# Case Study: A Nanobody Against an Mce-Associated Membrane Protein

The target is an Mce-associated membrane protein from Streptomyces, and the sequence used may be one domain of it: MPDAPLPNGGAPATTSLSSAPTPRSSTPWTGPASNADQDLPSDVAKVATAFTLAFVQHDARAGGDRSFATAGVRAAKFASGELAKALPQERPGQAAPWAALRAEQAVTTAEITSVVVPDGAPPPTATSALVRVAYTLTTTPVAGAPRKERDHLALRLEPTPDGWRVTALPWS

The binder is a nanobody, numbered, like the target, sequentially along the chain shown. The starting design, which serves as the first reference, is: QVQLQESGGGLVQPGGSLRLSCAASGTISDLGFMGWYRQAPGKERELVASIQGDDDTLYAESVEGRFTISRDNVKNTLYLQMNSLKPEDTAMYYCRDKIDLSWGQGTQVTVSS

Modelled complex:
């Protein structure tokens, strides 16, 4: 189980801090949430959300996904570059988690809980955006109680002729 | 059964060095989105270093300049060279394939006199 930390405080990253009439010289960006609301364009947020849902959701019921990598095929639609090539490939690390999901005929679904510029990260530019997507993942077996865990992805997005695309999974 | 296997941990004095290895089994053809994480007792697991495609590496501030992540695609092995080790580097170290979100078993690094 990855123990990736959740943001301290648990407060939603949707805190809006957009009014900053302060000088715009080379003052370092240090505000955690003020630039997040103002600086995260909706098209970037939509792609980050769509990628995350595609990346983490699986359908291991009969007739569902063919393998763990089926989620990667879906996520690749929202990615570009080397990441888009890597996502559809089957990987050795997928065998055990896929077998576990198949044994339960489980479905994993995600509820996005925040989509923000990560703490300490620069605001989006015309060529790059760093985004932290937090979510609750629910694993629902065919028999037994659903299991929930909270997690996040840190994403780098870059523009392409077809819109913004995820290019990396950096550290949050 | 084990898809990622870490090795190379151990007991080392402050200022010493260790090289961790993560052997990937099966037919991994691309170690381009891998990372090393660590977890000290009572703390959350944190990213130490990662590869983000060709030669695009990222390091936690606490290890930058001392640790180097690298890979050998012929051997299907990810490495973490750790120099100038400090007691606060004591932790269980894990490799992770960030695409499939899988973890290795971990290898213990203990820095103590």
């Amino acid at each position: 189980m990855p123990d990736a930390p959740l943001p301290n405080g648990g407060a939603p990253a949707t805190t809006s801090l957009s009014s900053a009439p302060t000088p715009r010289s080379s003052t370092p960006w240090t505000g955690p949430a003020s630039n997040a609301d103002q600086d995260l364009p909706s098209d970037v947020a939509k792609v980050a959300t769509a990628f995350t849902l595609a990346f983490v959701q699986h359908d291991a019921r009969a007739g569902g996904d063919r393998s763990f990598a089926t989620a990667g095929v879906r996520a690749a639609k929202f990615a570009s570059g080397e990441l888009a090539k890597a996502l559809p490939q089957e990987r050795p690390g997928q065998a055990a988690p896929w077998a576990a999901l198949r044994a339960e005929q489980a479905v994993t679904t995600a509820e996005i809980t925040s989509v923000v510029v990560p703490d300490g990260a620069p605001p989006p530019t015309a060529t790059s955006a760093l985004v932290r997507v937090a979510y609750t993942l629910t694993t629902t077996p065919v028999a037994g109680a659903p299991r929930k865990e909270r997690d996040h992805l840190a994403l780098r997005l870059e523009p392409t002729p077809d819109g913004w695309r995820v290019t990396a999974l950096p550290w949050s | 059964q084990v898809q990622l296997q870490e090795s190379g941990g151990g007991l080392v004095q402050p200022g010493g060095s260790l090289r961790l290895s993560c052997a990937a089994s099966g037919t991994i053809s691309d170690l381009g989105f891998m990372g090393w994480y660590r977890q000290a007792p009572g703390k959350e697991r944190e990213l130490v270093a990662s590869i983000q495609g060709d030669d695009d590496t990222l390091y936690a501030e606490s290890v930058e300049g001392r640790f180097t992540i690298s890979r050998d695609n012929v051997k299907n092995t990810l490495y973490l060279q750790m120099n100038s080790l400090k007691p606060e580097d004591t932790a269980m170290y894990y490799c992770r394939d960030k695409i499939d979100l899988s973890w290795g078993q971990g290898t213990q690094v203990t820095v103590s006199s």

Every structure here is a computed model and every effect on binding a computed estimate; none has been tested at the bench.

## Thr27Phe/Ile99Val

Basically, Thr27Phe/Ile99Val is predicted to push binding downward, and by a large margin. In the reference, Thr27 in CDR1 makes only marginal contact with target Pro92, while Ile99 in CDR3 lies against target Leu87 and Arg91. The model of the variant is too uncertain to say what Phe27 or Val99 touches. Valine is smaller than isoleucine and may fill the space beside Leu87 less well, but the two mutations arrive together and the loss cannot be assigned to either. The starting design remains the reference.

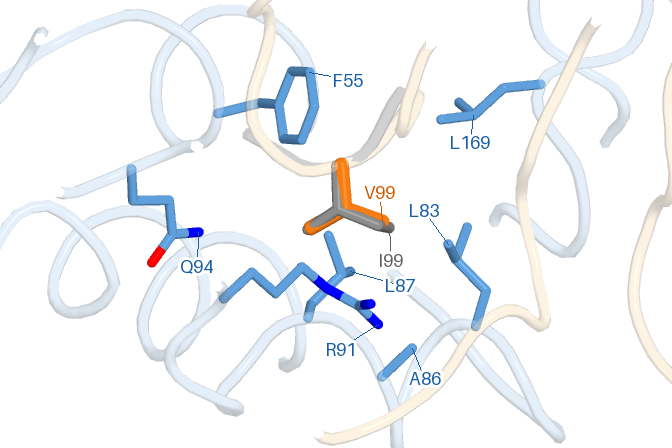
Ile99Val, with the old side chain in gray, the new one in orange and target residues, including Leu87 and Arg91, in blue. Only one of the repeated predictions is pictured each time, with dashes for its possible hydrogen bonds; the description keeps to bonds found in a majority of the models.

## Lys98His

Seemingly, the Lys98His variant's predicted affinity for the target, compared with that of the reference, is higher. Residue 98 sits in CDR3. As lysine, its side chain hydrogen-bonds to the backbone of target Leu169 and rests against that residue. Histidine keeps both contacts and also reaches target Trp171. A plausible reason is that the flat, aromatic imidazole suits a tryptophan neighbor better than a flexible, charged chain does. The pose shifts a little: Gln52 gains contact with Leu169, while Leu58 gives up Pro170. His98 is carried forward into the new reference.

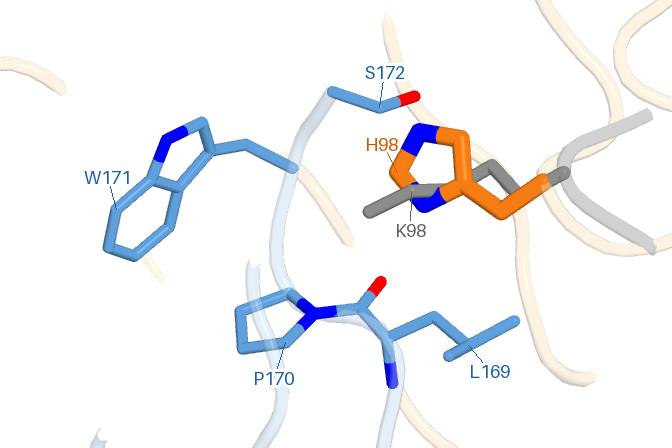
Lys98His beside target Leu169, Pro170, Trp171 and Ser172.

## Ser50Glu

Ser50Glu, when placed in the reference, is predicted to shift binding to the target unfavorably, and strongly so. Ser50, in CDR2, uses its side chain to hydrogen-bond to the backbone of target Pro170. Glu50 instead bonds to the backbone of the next residue, Trp171. The pose moves with it. Binder Arg71 gains a salt bridge with target Glu82, but Tyr37 loses its hydrogen bond to the backbone of Ser172, and His98 no longer rests against Leu169 or Trp171. The larger, charged glutamate probably fits poorly where a small serine sat. Ser50 stays.

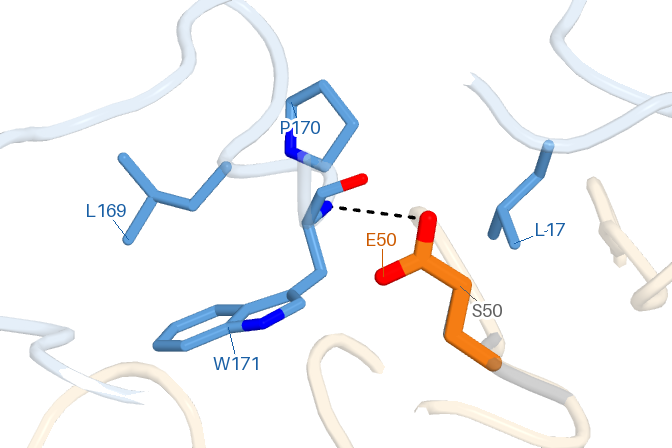
Ser50Glu near target Leu17, Leu169, Pro170 and Trp171.

## Gln52Met/His98Gln

Carrying Gln52Met/His98Gln, the binder is probably a much weaker one than the reference. In the reference, Gln52 of CDR2 touches target Ala168, Leu169 and Pro170, and its side chain hydrogen-bonds to the Leu169 backbone. Met52 keeps only the contact with Ala168, and it has no polar group with which to replace that bond. At position 98, glutamine bonds to the backbone of Pro170 rather than Leu169, and the contact with Trp171 disappears. Ser50 also loses its bond to the Pro170 backbone. Both mutations disturb the same stretch of the target, so their shares of the loss cannot be separated. Gln52 and His98 are retained.

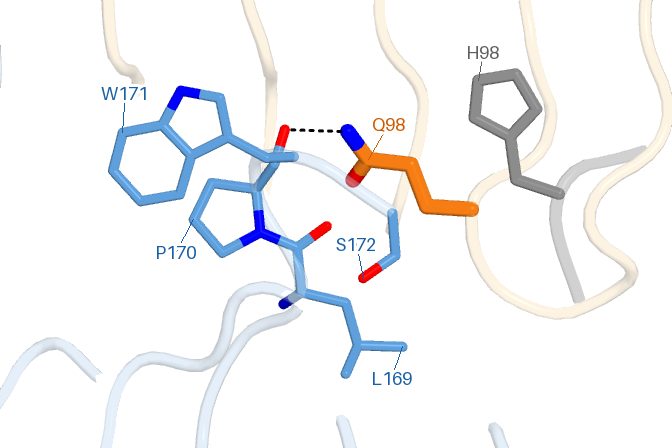
His98Gln beside target Leu169, Pro170, Trp171 and Ser172.

## Phe33Val/Ile99Val

Variant Phe33Val/Ile99Val, scored against the target: a large predicted loss in affinity. Phe33, in CDR1, covers target Glu82, Leu83 and Ala86 on a helix; Ile99 meets Leu83, Ala86 and Arg91 from CDR3. Both replacements remain hydrophobic but are smaller, so the likely problem is lost apolar contact over the helix. The variant's own pose is not reliable enough to confirm this, nor to divide the blame between the two. The reference is unchanged.

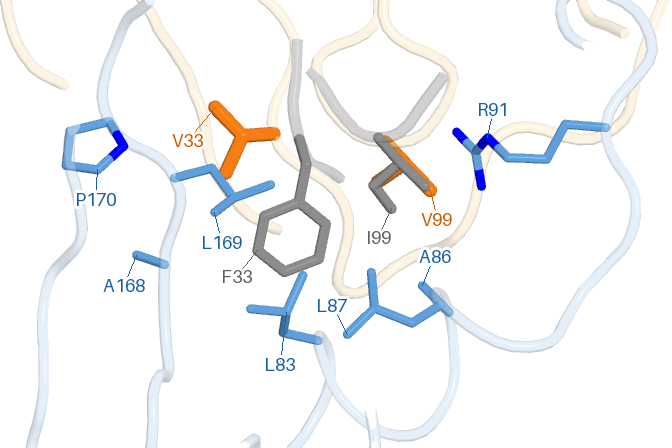
Phe33Val and Ile99Val over target Leu83, Ala86, Leu87 and Arg91.

## Ser102Lys

Basically, Ser102Lys is predicted to push binding downward. Ser102, near the end of CDR3, has only slight contact with target Gly93. Lys102 does more on paper: its side chain hydrogen-bonds to the Gly93 backbone and lies against that residue. Neighboring Asp100 also forms a salt bridge with target Arg91 and a hydrogen bond to Gln94. Against these gains, Asp100 leaves Gly93, Ile99 leaves Ala86 and Gln52 leaves Leu169. The contacts alone do not settle why the balance is negative, though the design shows that added polar bonds need not mean stronger predicted binding. Ser102 stays.

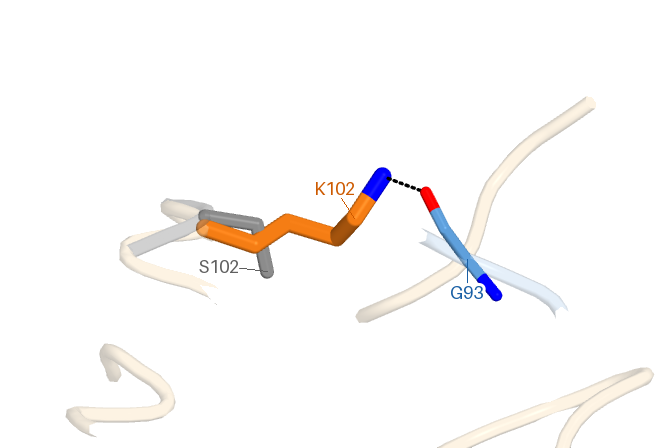
Ser102Lys at target Gly93.

## Asp100Met

Seemingly, the Asp100Met variant's predicted affinity for the target, compared with that of the reference, is far lower. In the reference, the side chain of Asp100, in CDR3, hydrogen-bonds to the backbone of target Gly93 and touches Gly93 and Gln94. Met100 still touches both, and Arg91 besides, but it cannot make the hydrogen bond. Nearby, Asp97 loses its salt bridge with Arg91. The loss of polar and charged partners probably outweighs the extra hydrophobic contact. Asp100 is kept.

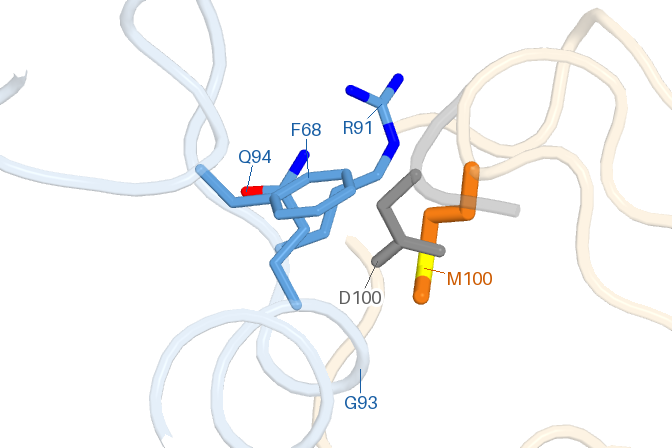
Asp100Met near target Phe68, Arg91, Gly93 and Gln94.

## Leu58Lys

Leu58Lys, when placed in the reference, is predicted to shift binding to the target unfavorably. Leu58, in CDR2, rests against target Trp171. Lys58 has no steady contact with the target at all, and Tyr37 loses its hydrogen bond to the backbone of Ser172 as the pose shifts. A charged lysine is a poor substitute for leucine beside a large aromatic ring, which is the likeliest reason for the decline. Leu58 remains.

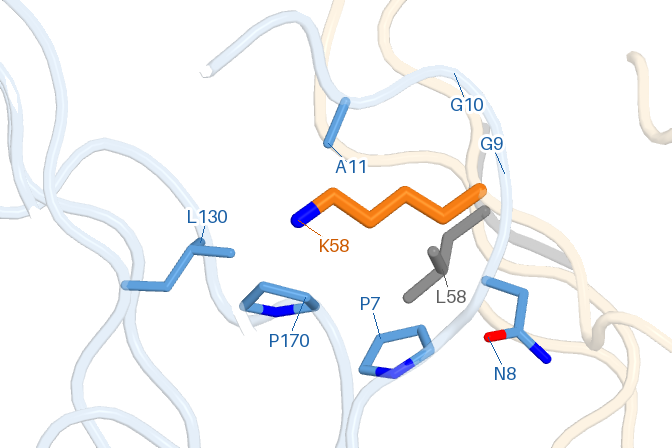
Leu58Lys, with target Pro170, Leu130 and the segment from Pro7 to Ala11.

## Leu101Met

Carrying Leu101Met, the binder is probably no different from the reference in strength. Leu101, in CDR3, sits against target Phe55, and Met101 does the same. The two side chains are both hydrophobic and similar in size, which fits the flat result. The one recorded loss is the contact between Asp100 and Gln94. With no predicted gain, the mutation is not carried forward.

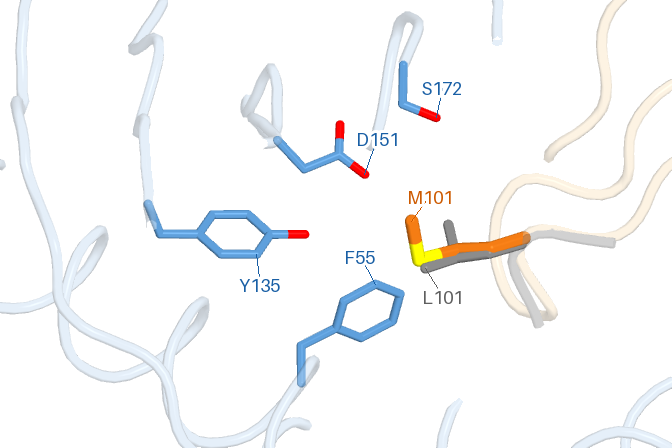
Leu101Met near target Phe55, Tyr135, Asp151 and Ser172.

## Gln52Arg/Leu58Lys

Variant Gln52Arg/Leu58Lys, scored against the target: a large predicted loss in affinity. The reference places Gln52 against Ala168, Leu169 and Pro170, with its side-chain hydrogen bond to the Leu169 backbone, and Leu58 against Trp171. The modeled pose of the variant is too uncertain to read new contacts from. Two positive charges now face a mostly apolar patch, an unpromising match. Leu58Lys alone already lowers predicted binding; how much Gln52Arg adds is not isolated. Both original residues stay.

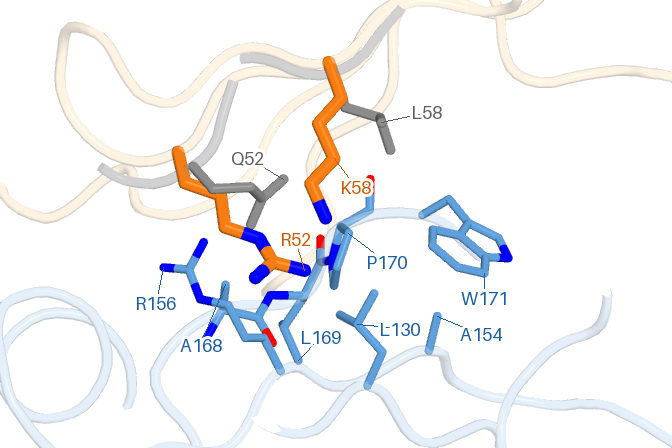
Gln52Arg and Leu58Lys near target Ala168, Leu169, Pro170 and Trp171.

## Ile99Arg/Leu101Lys

Basically, Ile99Arg/Leu101Lys is predicted to push binding sharply downward. Both positions belong to CDR3 and both are hydrophobic in the reference: Ile99 against Leu83, Ala86 and Arg91 of the target, Leu101 against Phe55. Arginine at 99 would bring a positive charge toward target Arg91, and lysine at 101 would set a charge beside an aromatic ring in place of an apolar chain. Either could hurt, but the pose is unreliable and the pair cannot be untangled. The reference stands.

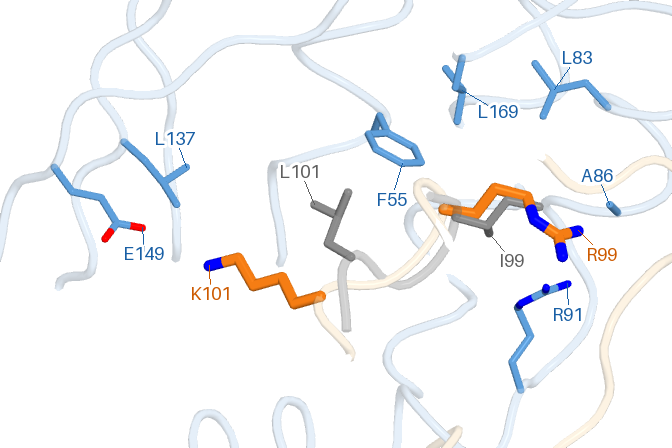
Ile99Arg and Leu101Lys near target Phe55, Leu83, Ala86 and Arg91.

## Ser29Gln

Seemingly, the Ser29Gln variant's predicted affinity for the target, compared with that of the reference, is the same. Ser29, in CDR1, makes only slight contact with target Arg91, whereas the longer Gln29 lies against it. Elsewhere, Ile99 loses Ala86 and Asp100 loses Gln94. The gain and the losses may simply offset each other. Ser29 is retained.

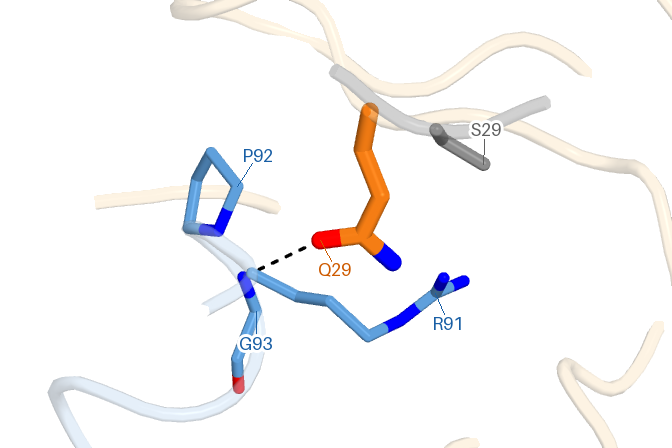
Ser29Gln near target Arg91, Pro92 and Gly93.

## Phe33Glu/Asp100Arg

Phe33Glu/Asp100Arg, when placed in the reference, is predicted to shift binding to the target unfavorably. Phe33 gives up its hydrophobic contacts with Glu82, Leu83 and Ala86, and Glu33 instead forms a salt bridge with target Arg156. Arg100 loses the hydrogen bond to the Gly93 backbone and only grazes Glu82 and Ala86. The binder settles in a different pose, so this is less a local repair than a new arrangement. One new salt bridge apparently does not compensate for what is given up, though neither mutation can be judged alone. Neither is adopted.

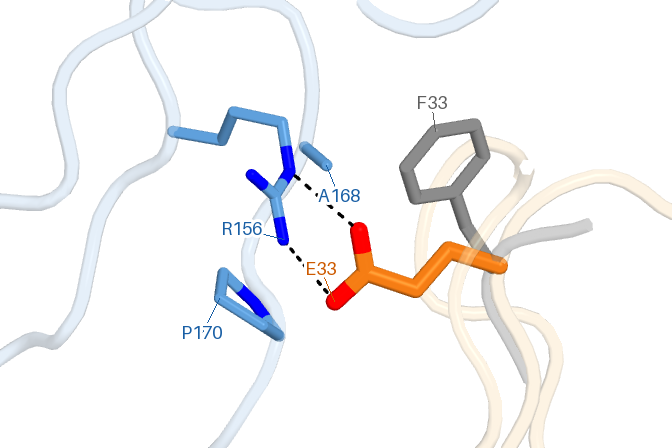
Phe33Glu near target Arg156, Ala168 and Pro170.

## Asp30Leu/Asp54Ser

Carrying Asp30Leu/Asp54Ser, the binder is probably stronger than the reference. Asp30, in CDR1, has only slight contact with target Arg91. Leu30 rests against Arg91 and Pro92, and its backbone hydrogen-bonds to Arg91. In CDR2, the backbone of Asp54 hydrogen-bonds to target Glu82 while its acidic side chain sits close to that residue's like charge. Ser54 keeps the backbone bond, adds another hydrogen bond to Glu82 and removes the repulsion, which is a likely contributor. The mutations were not tried separately, so credit is shared. Leu30 and Ser54 join His98 in the new reference.

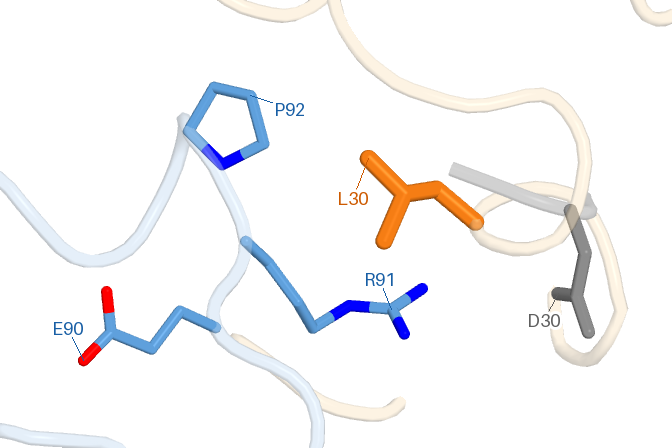
Asp30Leu near target Glu90, Arg91 and Pro92.

## Arg96Ser/Leu101Met

Variant Arg96Ser/Leu101Met, scored against the target: a large predicted loss in affinity. Arg96, in CDR3, hydrogen-bonds to target Ser172, at the end of the target chain. The much shorter Ser96 makes no steady contact. Met101 also loses Phe55, which it held when tried alone in the earlier reference. Ile99 leaves Ala86, and Asp100 leaves Gly93. The missing arginine contact is a reasonable suspect, but this pair alone does not prove it. Arg96 and Leu101 stay.

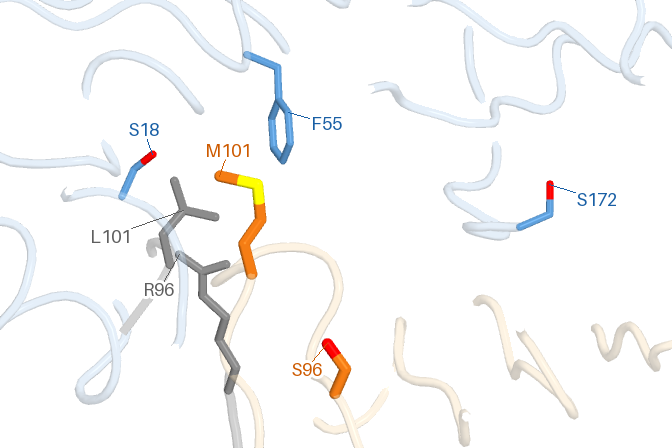
Arg96Ser and Leu101Met near target Ser18, Phe55 and Ser172.

## Leu30Asp/His98Gly

Basically, Leu30Asp/His98Gly is predicted to push binding strongly downward. Asp30 restores the original residue but has no steady target contact here, losing Arg91 and Pro92. Gly98, lacking a side chain, cannot replace histidine's hydrogen bond to the Leu169 backbone or its contact with Trp171. Asp100 gains a salt bridge with Arg91 and a hydrogen bond to Gln94, and Leu101 reaches Leu153, yet the prediction still falls. The loss of two contacting side chains is the simplest explanation, with their shares unknown. Leu30 and His98 remain.

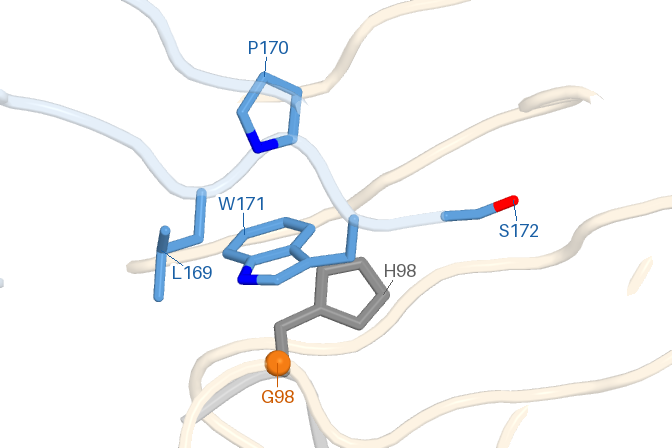
His98Gly beside target Leu169, Pro170, Trp171 and Ser172.

## Arg96Ser

Seemingly, the Arg96Ser variant's predicted affinity for the target, compared with that of the reference, is far lower. Here the mutation stands alone. The hydrogen bond from Arg96 to target Ser172 is gone, and Ser96 finds no steady partner. His98 also loses Trp171, and Asp100 loses Gly93. Serine is probably too short to do arginine's work, and the change is enough by itself for a large predicted loss. Arg96 is kept.

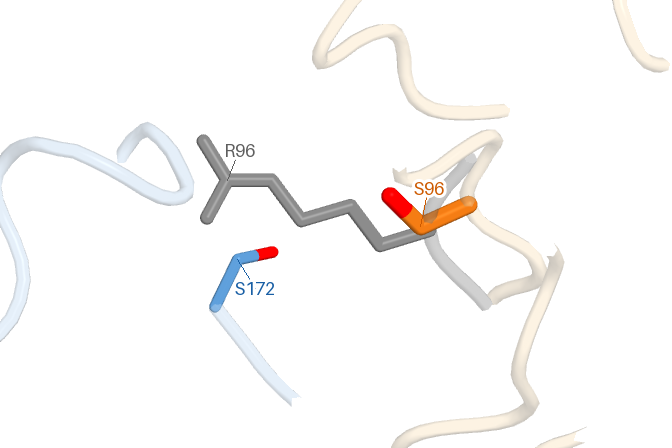
Arg96Ser at target Ser172.

## The Final Design

The best design overall is the reference carrying Asp30Leu, Asp54Ser and Lys98His. It is predicted to bind far better than the starting design, with moderate confidence in its modeled interface: QVQLQESGGGLVQPGGSLRLSCAASGTISLLGFMGWYRQAPGKERELVASIQGSDDTLYAESVEGRFTISRDNVKNTLYLQMNSLKPEDTAMYYCRDHIDLSWGQGTQVTVSS

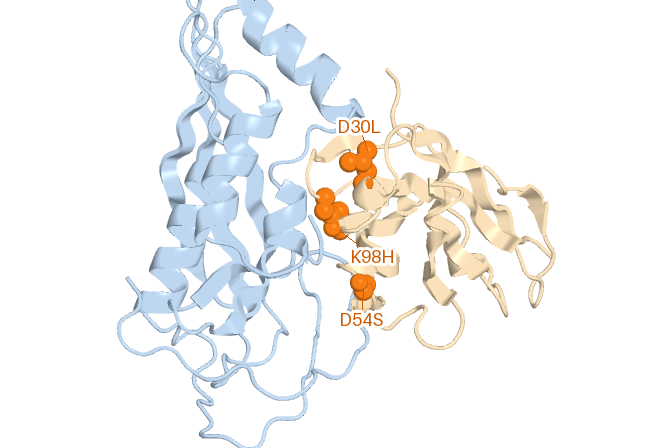
The whole final complex, target in pale blue and binder in pale orange, with the side chains that differ from the starting design as orange spheres.

## What This Target Wants from a Binder

The predictions favor a binder that reads the target's C-terminal stretch, Ala168 to Ser172, with a mix of polar and apolar side chains. Position 98 favors histidine, which combines a hydrogen bond to the Leu169 backbone with contact to Trp171; glutamine and glycine fare badly there, though only in pairs. Position 96 favors arginine over serine, position 50 a small serine over glutamate, and position 58 leucine over lysine. Gln52 appears well suited to its place, but both of its replacements came with other mutations.

Against the helix around Leu83 and Ala86, the models favor hydrophobic Phe33 and Ile99, again with the doubt that every test of them was paired. Leucine or methionine serves at 101 by Phe55. Asp100 is worth keeping near Gly93, since methionine alone costs much predicted affinity. Leu30 and Ser54 are favored as a pair, consistent with apolar contact at Pro92 and relief of repulsion at Glu82.

What to avoid, then, is lysine at 58 or 102, an acid close to Glu82, and the exchange of well-placed contacts for a new polar bond elsewhere. Position 29 appears tolerant, as serine and glutamine are predicted to perform alike.